Biochemist: The target is a Bacillota protein containing an RNA polymerase sigma factor 70 region 4 type 2 domain.

Target sequence: MGLLQHGETIHPVLDSLCIRTIYNFSYRLSGDRKVAEGVTEEVLLMHLAHQEDDVFLLKHAWEDFLKYDGCLESTGEDRVQQALLALDPELRCAVILRDVLGCSYQEISLILDKSETEVAHLISKGRRGLGKS

Starting nanobody, numbered sequentially: QVQLVETGGGLVQAGGSLRLSCAASGSTDRVAAMGWFRQAPGKEREFVATIGRIIGSTYYADSVKGRFTISRDNGKNMVYLQMHSLKPEDTAIYYCAAFLSYFRRDVEDVDYWGQGTQVTVSS

Structure prediction before any mutation:
Amino acid sequence: MGLLQHGETIHPVLDSLCIRTIYNFSYRLSGDRKVAEGVTEEVLLMHLAHQEDDVFLLKHAWEDFLKYDGCLESTGEDRVQQALLALDPELRCAVILRDVLGCSYQEISLILDKSETEVAHLISKGRRGLGKS
Amino acid sequence: QVQLVETGGGLVQAGGSLRLSCAASGSTDRVAAMGWFRQAPGKEREFVATIGRIIGSTYYADSVKGRFTISRDNGKNMVYLQMHSLKPEDTAIYYCAAFLSYFRRDVEDVDYWGQGTQVTVSS
Repeated sequence: MGLLQHGETIHPVLDSLCIRTIYNFSYRLSGDRKVAEGVTEEVLLMHLAHQEDDVFLLKHAWEDFLKYDGCLESTGEDRVQQALLALDPELRCAVILRDVLGCSYQEISLILDKSETEVAHLISKGRRGLGKS
Repeated sequence: QVQLVETGGGLVQAGGSLRLSCAASGSTDRVAAMGWFRQAPGKEREFVATIGRIIGSTYYADSVKGRFTISRDNGKNMVYLQMHSLKPEDTAIYYCAAFLSYFRRDVEDVDYWGQGTQVTVSS
């Protein structure tokens, strides 16, 4: 339960679903509540300053998460989260975007700055990695 | 194939409110965003608002900011346009629109249109 998800509306332009989705994405990437809160706050501040599409907000969240990679306090709340954290970050992100958030290959291509062919490979490899755990 | 059905249009006095609804059916899992365009008599169809499927980020034309609110249900198959402080210049046919890929908010980027619902604002 992060600061931005404590039931208080942060800004009338953004609803709680938008905040929850950004937080959930960031938490599944990091396994760390403080990182997820920080990434979510930065993304929401960007959106308040500039109206941005979903894809750009997710791209920003991914890029911001990478600033914290290597400094994470990863606790893994459940077996699925632990399995995600065992994947290399790009594999983890691709699987979360596709299988948790329902992003299309085109959307993931824009978020990760990779071709759709590369995205398909990342998703396939990430899924196999989850099956091994 | 995506089908879009608008409801909620009608006559309203200036300063009044209306809520438009758009129900989407068919292959909606690939819809990246949904939104509203409008066409006043003698004018080109123009962008009103969009909402993203994944996060629900919103974007509004300058002419409607602060007066209109776009929203969606949790299933992401229904999109609403809540209109407040309506003016005679808001009189138009309002079209629901769906975008299958990332969008630039132009008429030419829309992949599917609804048939439209008339909104008439009397002075």

Structural biologist: All structures here are computed, so every effect on binding is a prediction rather than a measurement.

Biochemist: How would mutating the binder's I to E at position 55 and Y to R at 59 change engagement?

Structural biologist: Predicted engagement weakens, and no reliable pose emerges. These CDR2 residues originally meet target C18, D54, L57 and L58 through I55, and target Q51 through Y59. A charge probably suits the first, mostly hydrophobic patch poorly, though either mutation could be responsible.

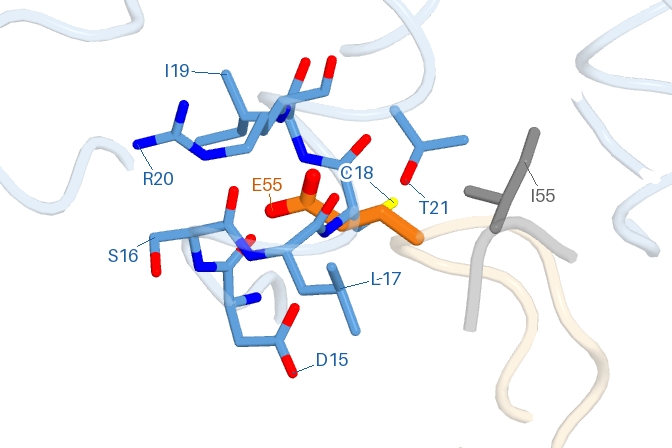
I to E at 55 is overlaid on the earlier pose near target C18 and T21, with the old side chain gray, the new orange and target residues blue. The close-ups each come from a single predicted structure, whose polar contacts are dashed; only those that persist from model to model count as bonds in the text.

Biochemist: Do I to W at 55 and R to Y at 105 undermine the starting design?

Structural biologist: Yes, modelled binding suffers, and the pose is uncertain. Tryptophan may crowd isoleucine's site, while tyrosine cannot reproduce the salt bridge from CDR3's R105 to target D53.

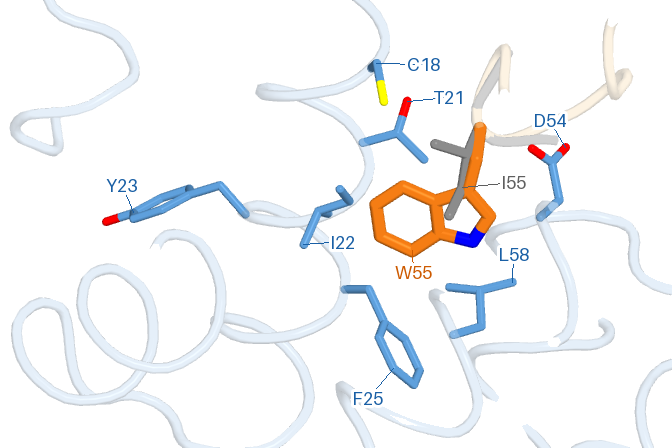
I to W at 55 is overlaid on the earlier pose near target C18, I22 and L58.

Biochemist: Does binding rise after R to F at 105 alone?

Structural biologist: No, it is predicted to fall, with no dependable pose. Losing the charge pair with target D53 is a plausible cause in this design.

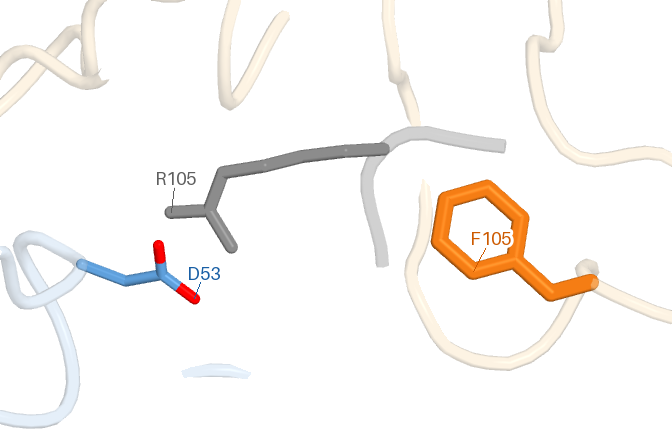
R to F at 105 is overlaid on the earlier pose beside target D53.

Biochemist: Do I to N at 54 and S to H at 57 make a stronger partner?

Structural biologist: No, a weaker one is predicted, its placement unclear. In the starting CDR2, I54 rests against target D54, L58, L101 and C103, while S57 hydrogen-bonds to target E52 and D54. Asparagine sacrifices hydrophobic surface, and histidine may not fit where serine does.

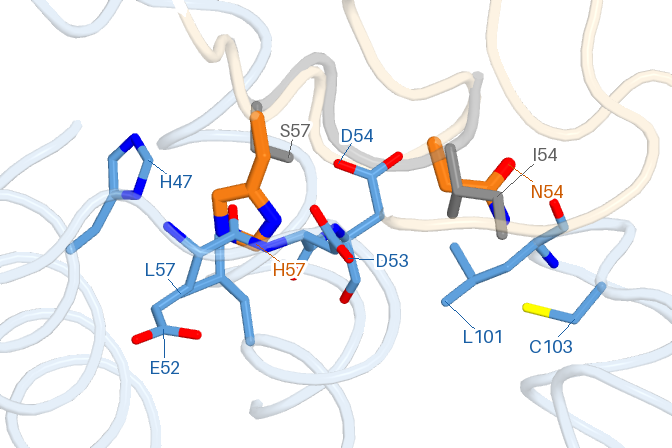
I to N at 54 and S to H at 57 are overlaid on the earlier pose near target E52, D54 and L101.

Biochemist: How does pairing I to N at 54 with R to Y at 105 affect engagement?

Structural biologist: It weakens predicted engagement and leaves the pose unresolved. The pair probably costs both hydrophobic packing and the salt bridge to target D53.

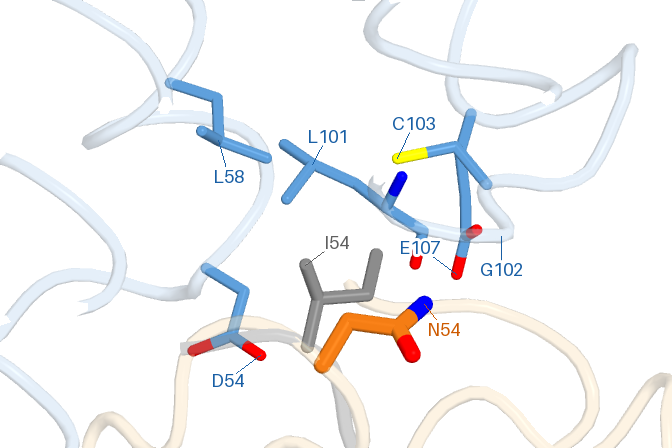
I to N at 54 is overlaid on the earlier pose near target L58, L101 and C103.

Biochemist: Does S to P at 101 undermine what the starting design does well?

Structural biologist: No, predicted binding improves, making this the best design so far. Serine only grazes target Q106, whereas proline nestles against Q106 and L110, perhaps also stiffening CDR3. The pose shifts: binder Y59 gains packing and a hydrogen bond with target H47, and binder Y102 reaches target F56.

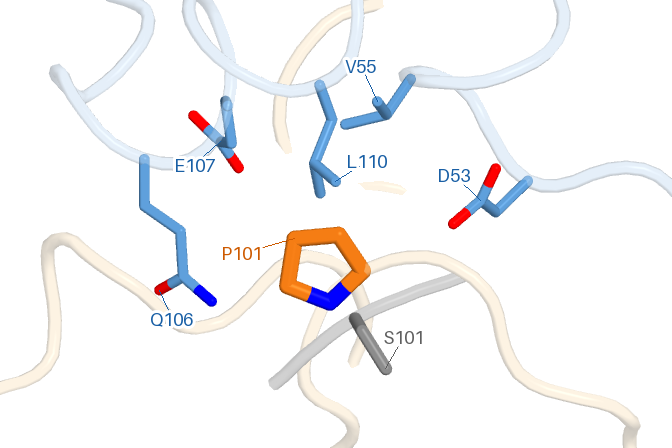
S to P at 101 appears near target Q106 and L110, with the old binder overlaid on the new pose.

Biochemist: With that proline kept, does binding rise after I to Y at 54?

Structural biologist: No, predicted binding falls sharply, without a trustworthy pose. Isoleucine sits against target L58 and C103, where a large ring with a hydroxyl may lack room.

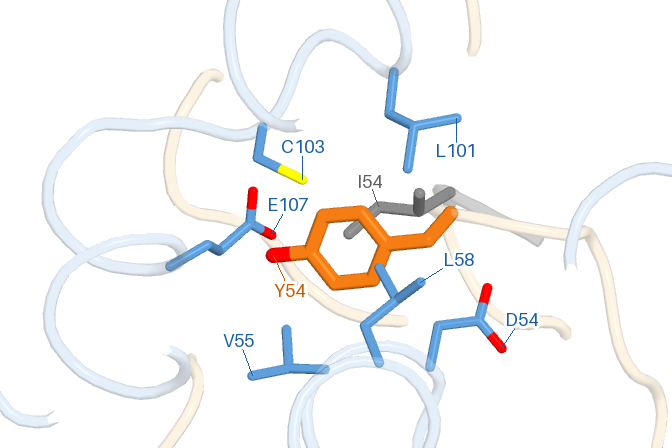
I to Y at 54 is overlaid on the earlier pose near target L58 and C103.

Biochemist: Do I to P at 55 and F to L at 103 give the target a stronger partner?

Structural biologist: No, a much weaker one is expected, with no settled pose. Binder I55 now also touches target I22, and its backbone bonds to target D54. Proline lacks an amide hydrogen, which could break that bond. Leucine also removes the ring lying against target D53.

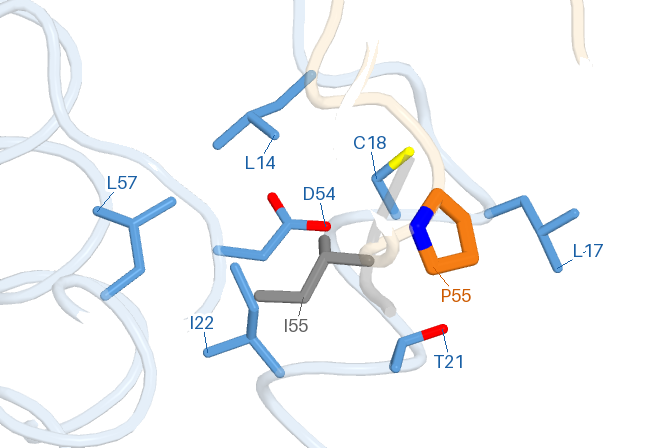
I to P at 55 is overlaid on the earlier pose near target C18, I22 and D54.

Biochemist: How would G to R at 56 and S to K at 57 change engagement?

Structural biologist: They greatly weaken it in the prediction, which cannot place the binder reliably. Both original residues hydrogen-bond to target D54. Long, positive side chains probably crowd this turn despite the negative charge nearby.

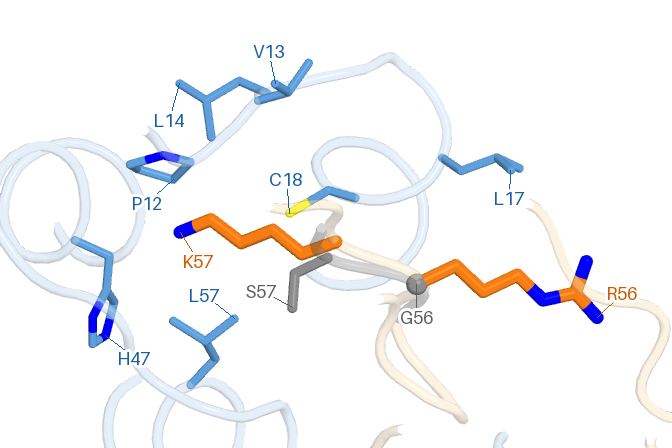
G to R at 56 and S to K at 57 appear near target V13, C18 and H47.

Biochemist: Do T to L at 58 and D to S at 106 undermine the best design so far?

Structural biologist: No, they bring a large predicted gain, and both carry forward. Leucine keeps the backbone pairing with target V13, trading threonine's additional hydrogen bond for packing against target V13 and D15. Neither residue at binder position 106 makes a lasting contact, but this step cannot separate the mutations' contributions.

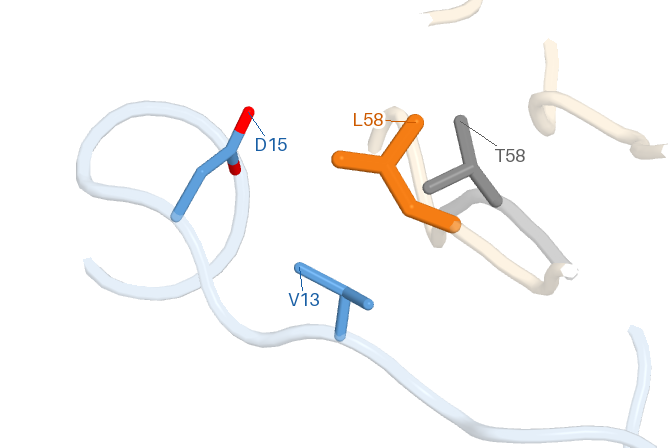
T to L at 58 appears beside target V13 and D15.

Biochemist: Does binding rise after Y to D at 59 and F to L at 103?

Structural biologist: No, computed binding falls. Tyrosine spans target I10, P12, H47 and Q51, while aspartate merely brushes Q51, and binder L58 loses its backbone bond to target V13. Position 103 switches from target D53 to F56. New salt bridges from binder R104 and R105 apparently cannot compensate.

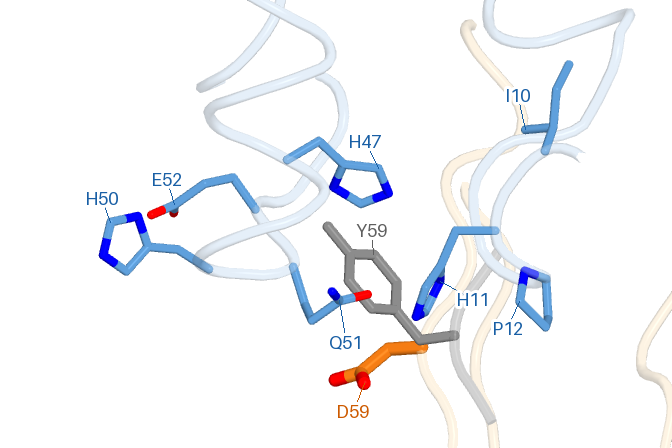
Y to D at 59 appears near target I10, P12, H47 and Q51.

Biochemist: Does F to N at 103 make a stronger partner?

Structural biologist: No, a roughly equivalent one is predicted, so phenylalanine stays. A backbone hydrogen bond to target D53 replaces ring packing there, and binder R104 gains a salt bridge to target E52, plausibly an even trade.

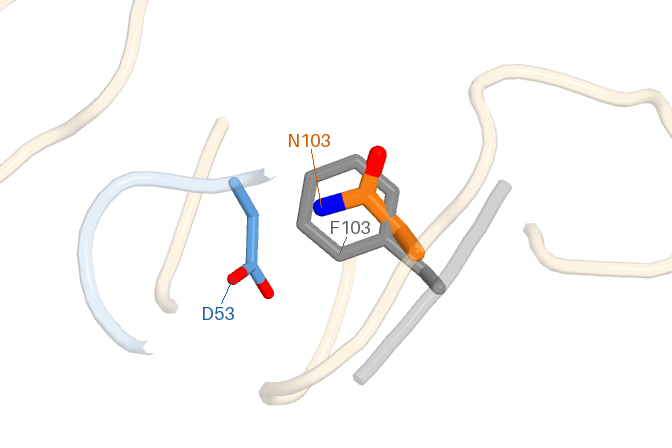
F to N at 103 appears beside target D53.

Biochemist: How would I to L at 54 and R to E at 105 alter engagement?

Structural biologist: Modelled engagement becomes far weaker. Leucine keeps target L58 and C103 but exchanges packing on L101 for D54. Arginine bonds to the backbone of target Q51 and E52, glutamate only to Q51. Repulsion from target E52 and D53 may compound these modest changes.

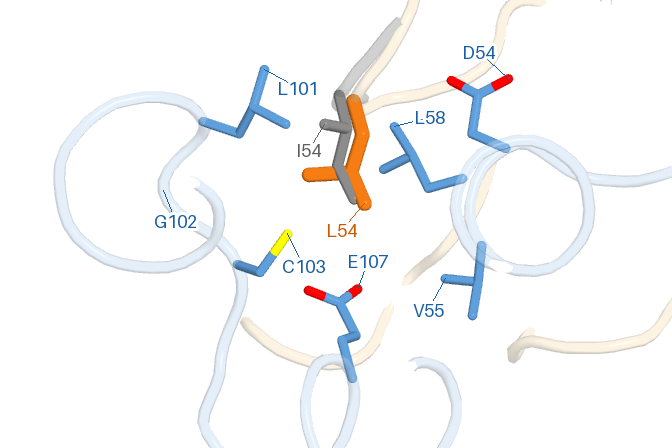
I to L at 54 appears near target L58, L101 and C103.

Biochemist: Does P to R at 101 undermine the best design so far?

Structural biologist: Yes, predicted binding declines. Proline lies against target E107 and L110, whereas arginine finds no steady partner. Binder R53 and R105 also lose hydrogen bonds to target G102 and Q51, respectively, suggesting proline helps seat the loops.

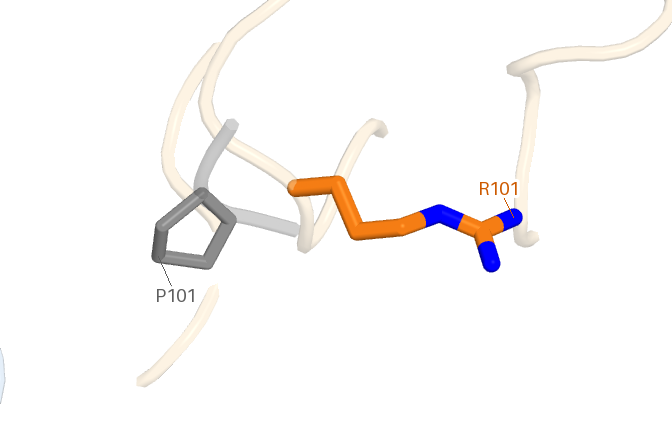
P to R at 101 appears with the old binder overlaid on the new pose and no target residue close enough to draw.

Biochemist: Does binding rise after S to H at 57 and Y to N at 102?

Structural biologist: No, it is predicted to drop steeply, leaving the pose in doubt. Serine bonds to target D54, and tyrosine's backbone to target D53. Crowding at 57 is again plausible, though never isolated.

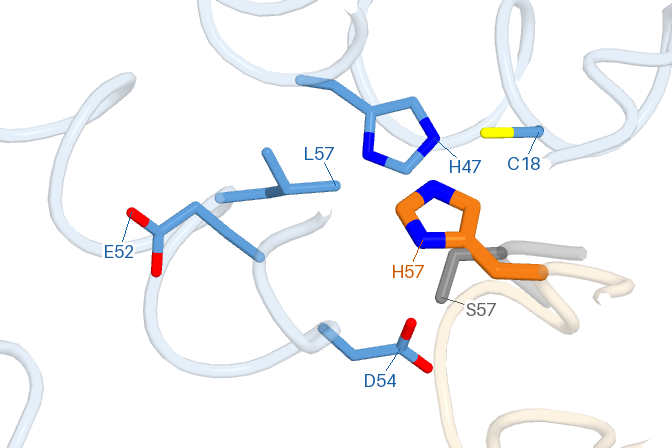
S to H at 57 appears near target H47, E52 and D54.

Biochemist: Do I to Y at 55 and L to F at 58 make a stronger partner?

Structural biologist: No, a far weaker one is predicted, in a different pose. Position 55 leaves the patch around target C18 for K34, E37, G38 and E41. Position 58 abandons target V13 and D15, scarcely reaching L45. The rings may be too bulky for the original site.

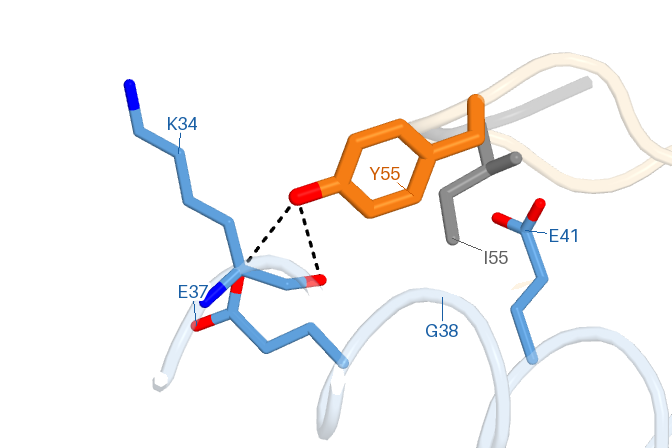
I to Y at 55 appears near target K34, E37 and E41, with the old binder overlaid on the new pose.

Biochemist: How would L to G at 100 and R to W at 105 change engagement?

Structural biologist: They strengthen predicted engagement, and both are kept. Tryptophan replaces arginine's hydrogen bonds with packing across target I10, Q51, E52 and D53. Binder R104 takes up polar contacts with target Q51 and E52, and binder P101 reaches target V55. Position 100 has no stable contact either way, though glycine might let CDR3 adjust.

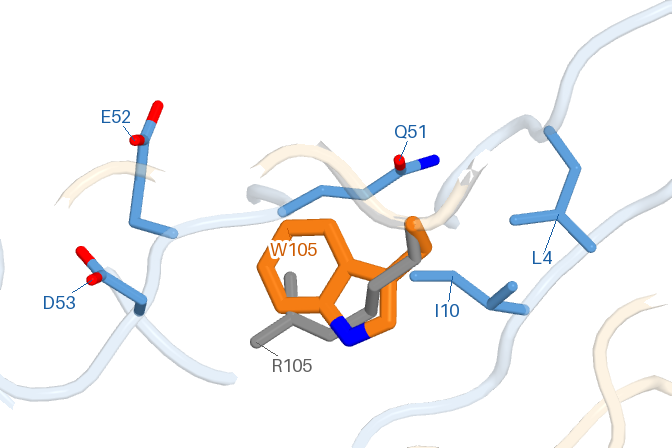
R to W at 105 appears near target I10, Q51, E52 and D53.

Biochemist: Do F to I at 103 and S to I at 106 undermine that design?

Structural biologist: Yes, expected binding weakens. Position 106 goes from skimming target Q5 to packing against L4, but 103 nearly loses target D53. Binder R104 also releases target Q51 and E52, and these losses probably outweigh the gains.

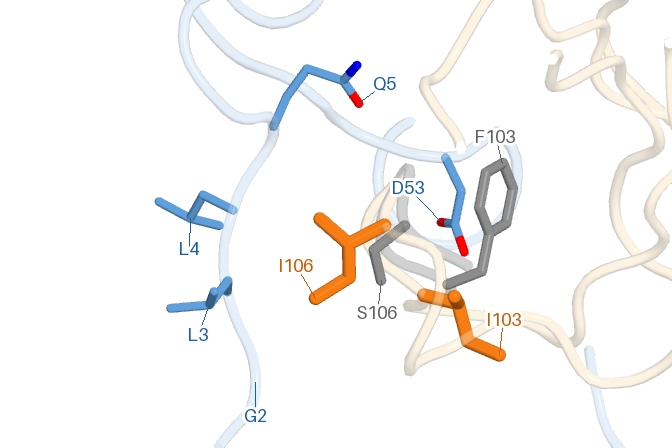
F to I at 103 and S to I at 106 appear near target L4, Q5 and D53.

Biochemist: Which design comes out best overall?

Structural biologist: The one carrying L58, G100, P101, W105 and S106, predicted to bind far better than the start, with a confidently modelled interface: QVQLVETGGGLVQAGGSLRLSCAASGSTDRVAAMGWFRQAPGKEREFVATIGRIIGSLYYADSVKGRFTISRDNGKNMVYLQMHSLKPEDTAIYYCAAFGPYFRWSVEDVDYWGQGTQVTVSS

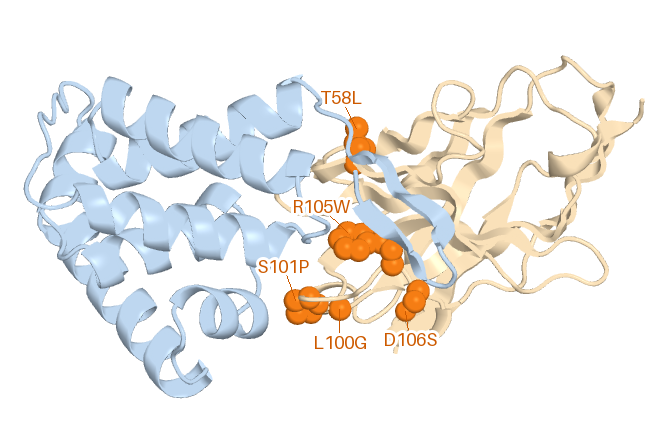
The final complex shows the target in pale blue and the binder in pale orange, with mutated side chains as orange spheres.

Biochemist: What does this target want from a binder?

Structural biologist: In CDR2, the predictions favor isoleucines at 54 and 55 against the target's hydrophobic surface, small residues at 56 and 57 bonding to target D54, leucine at 58 beside target V13, and tyrosine at 59 by target H47. Binder R53 pairs with target E107, though no step tests it.

In CDR3, they favor proline at 101 against target L110 and, alongside glycine at 100, tryptophan at 105, with R104 meeting target E52. Position 103 accepts phenylalanine or asparagine.

They disfavor rings or polar replacements at 54 and 55, bulk at 56 and 57, and acids at 59 and 105, although most of that evidence comes from paired mutations. An aromatic at 105 is no guarantee, since phenylalanine there lowers predicted binding in the starting design.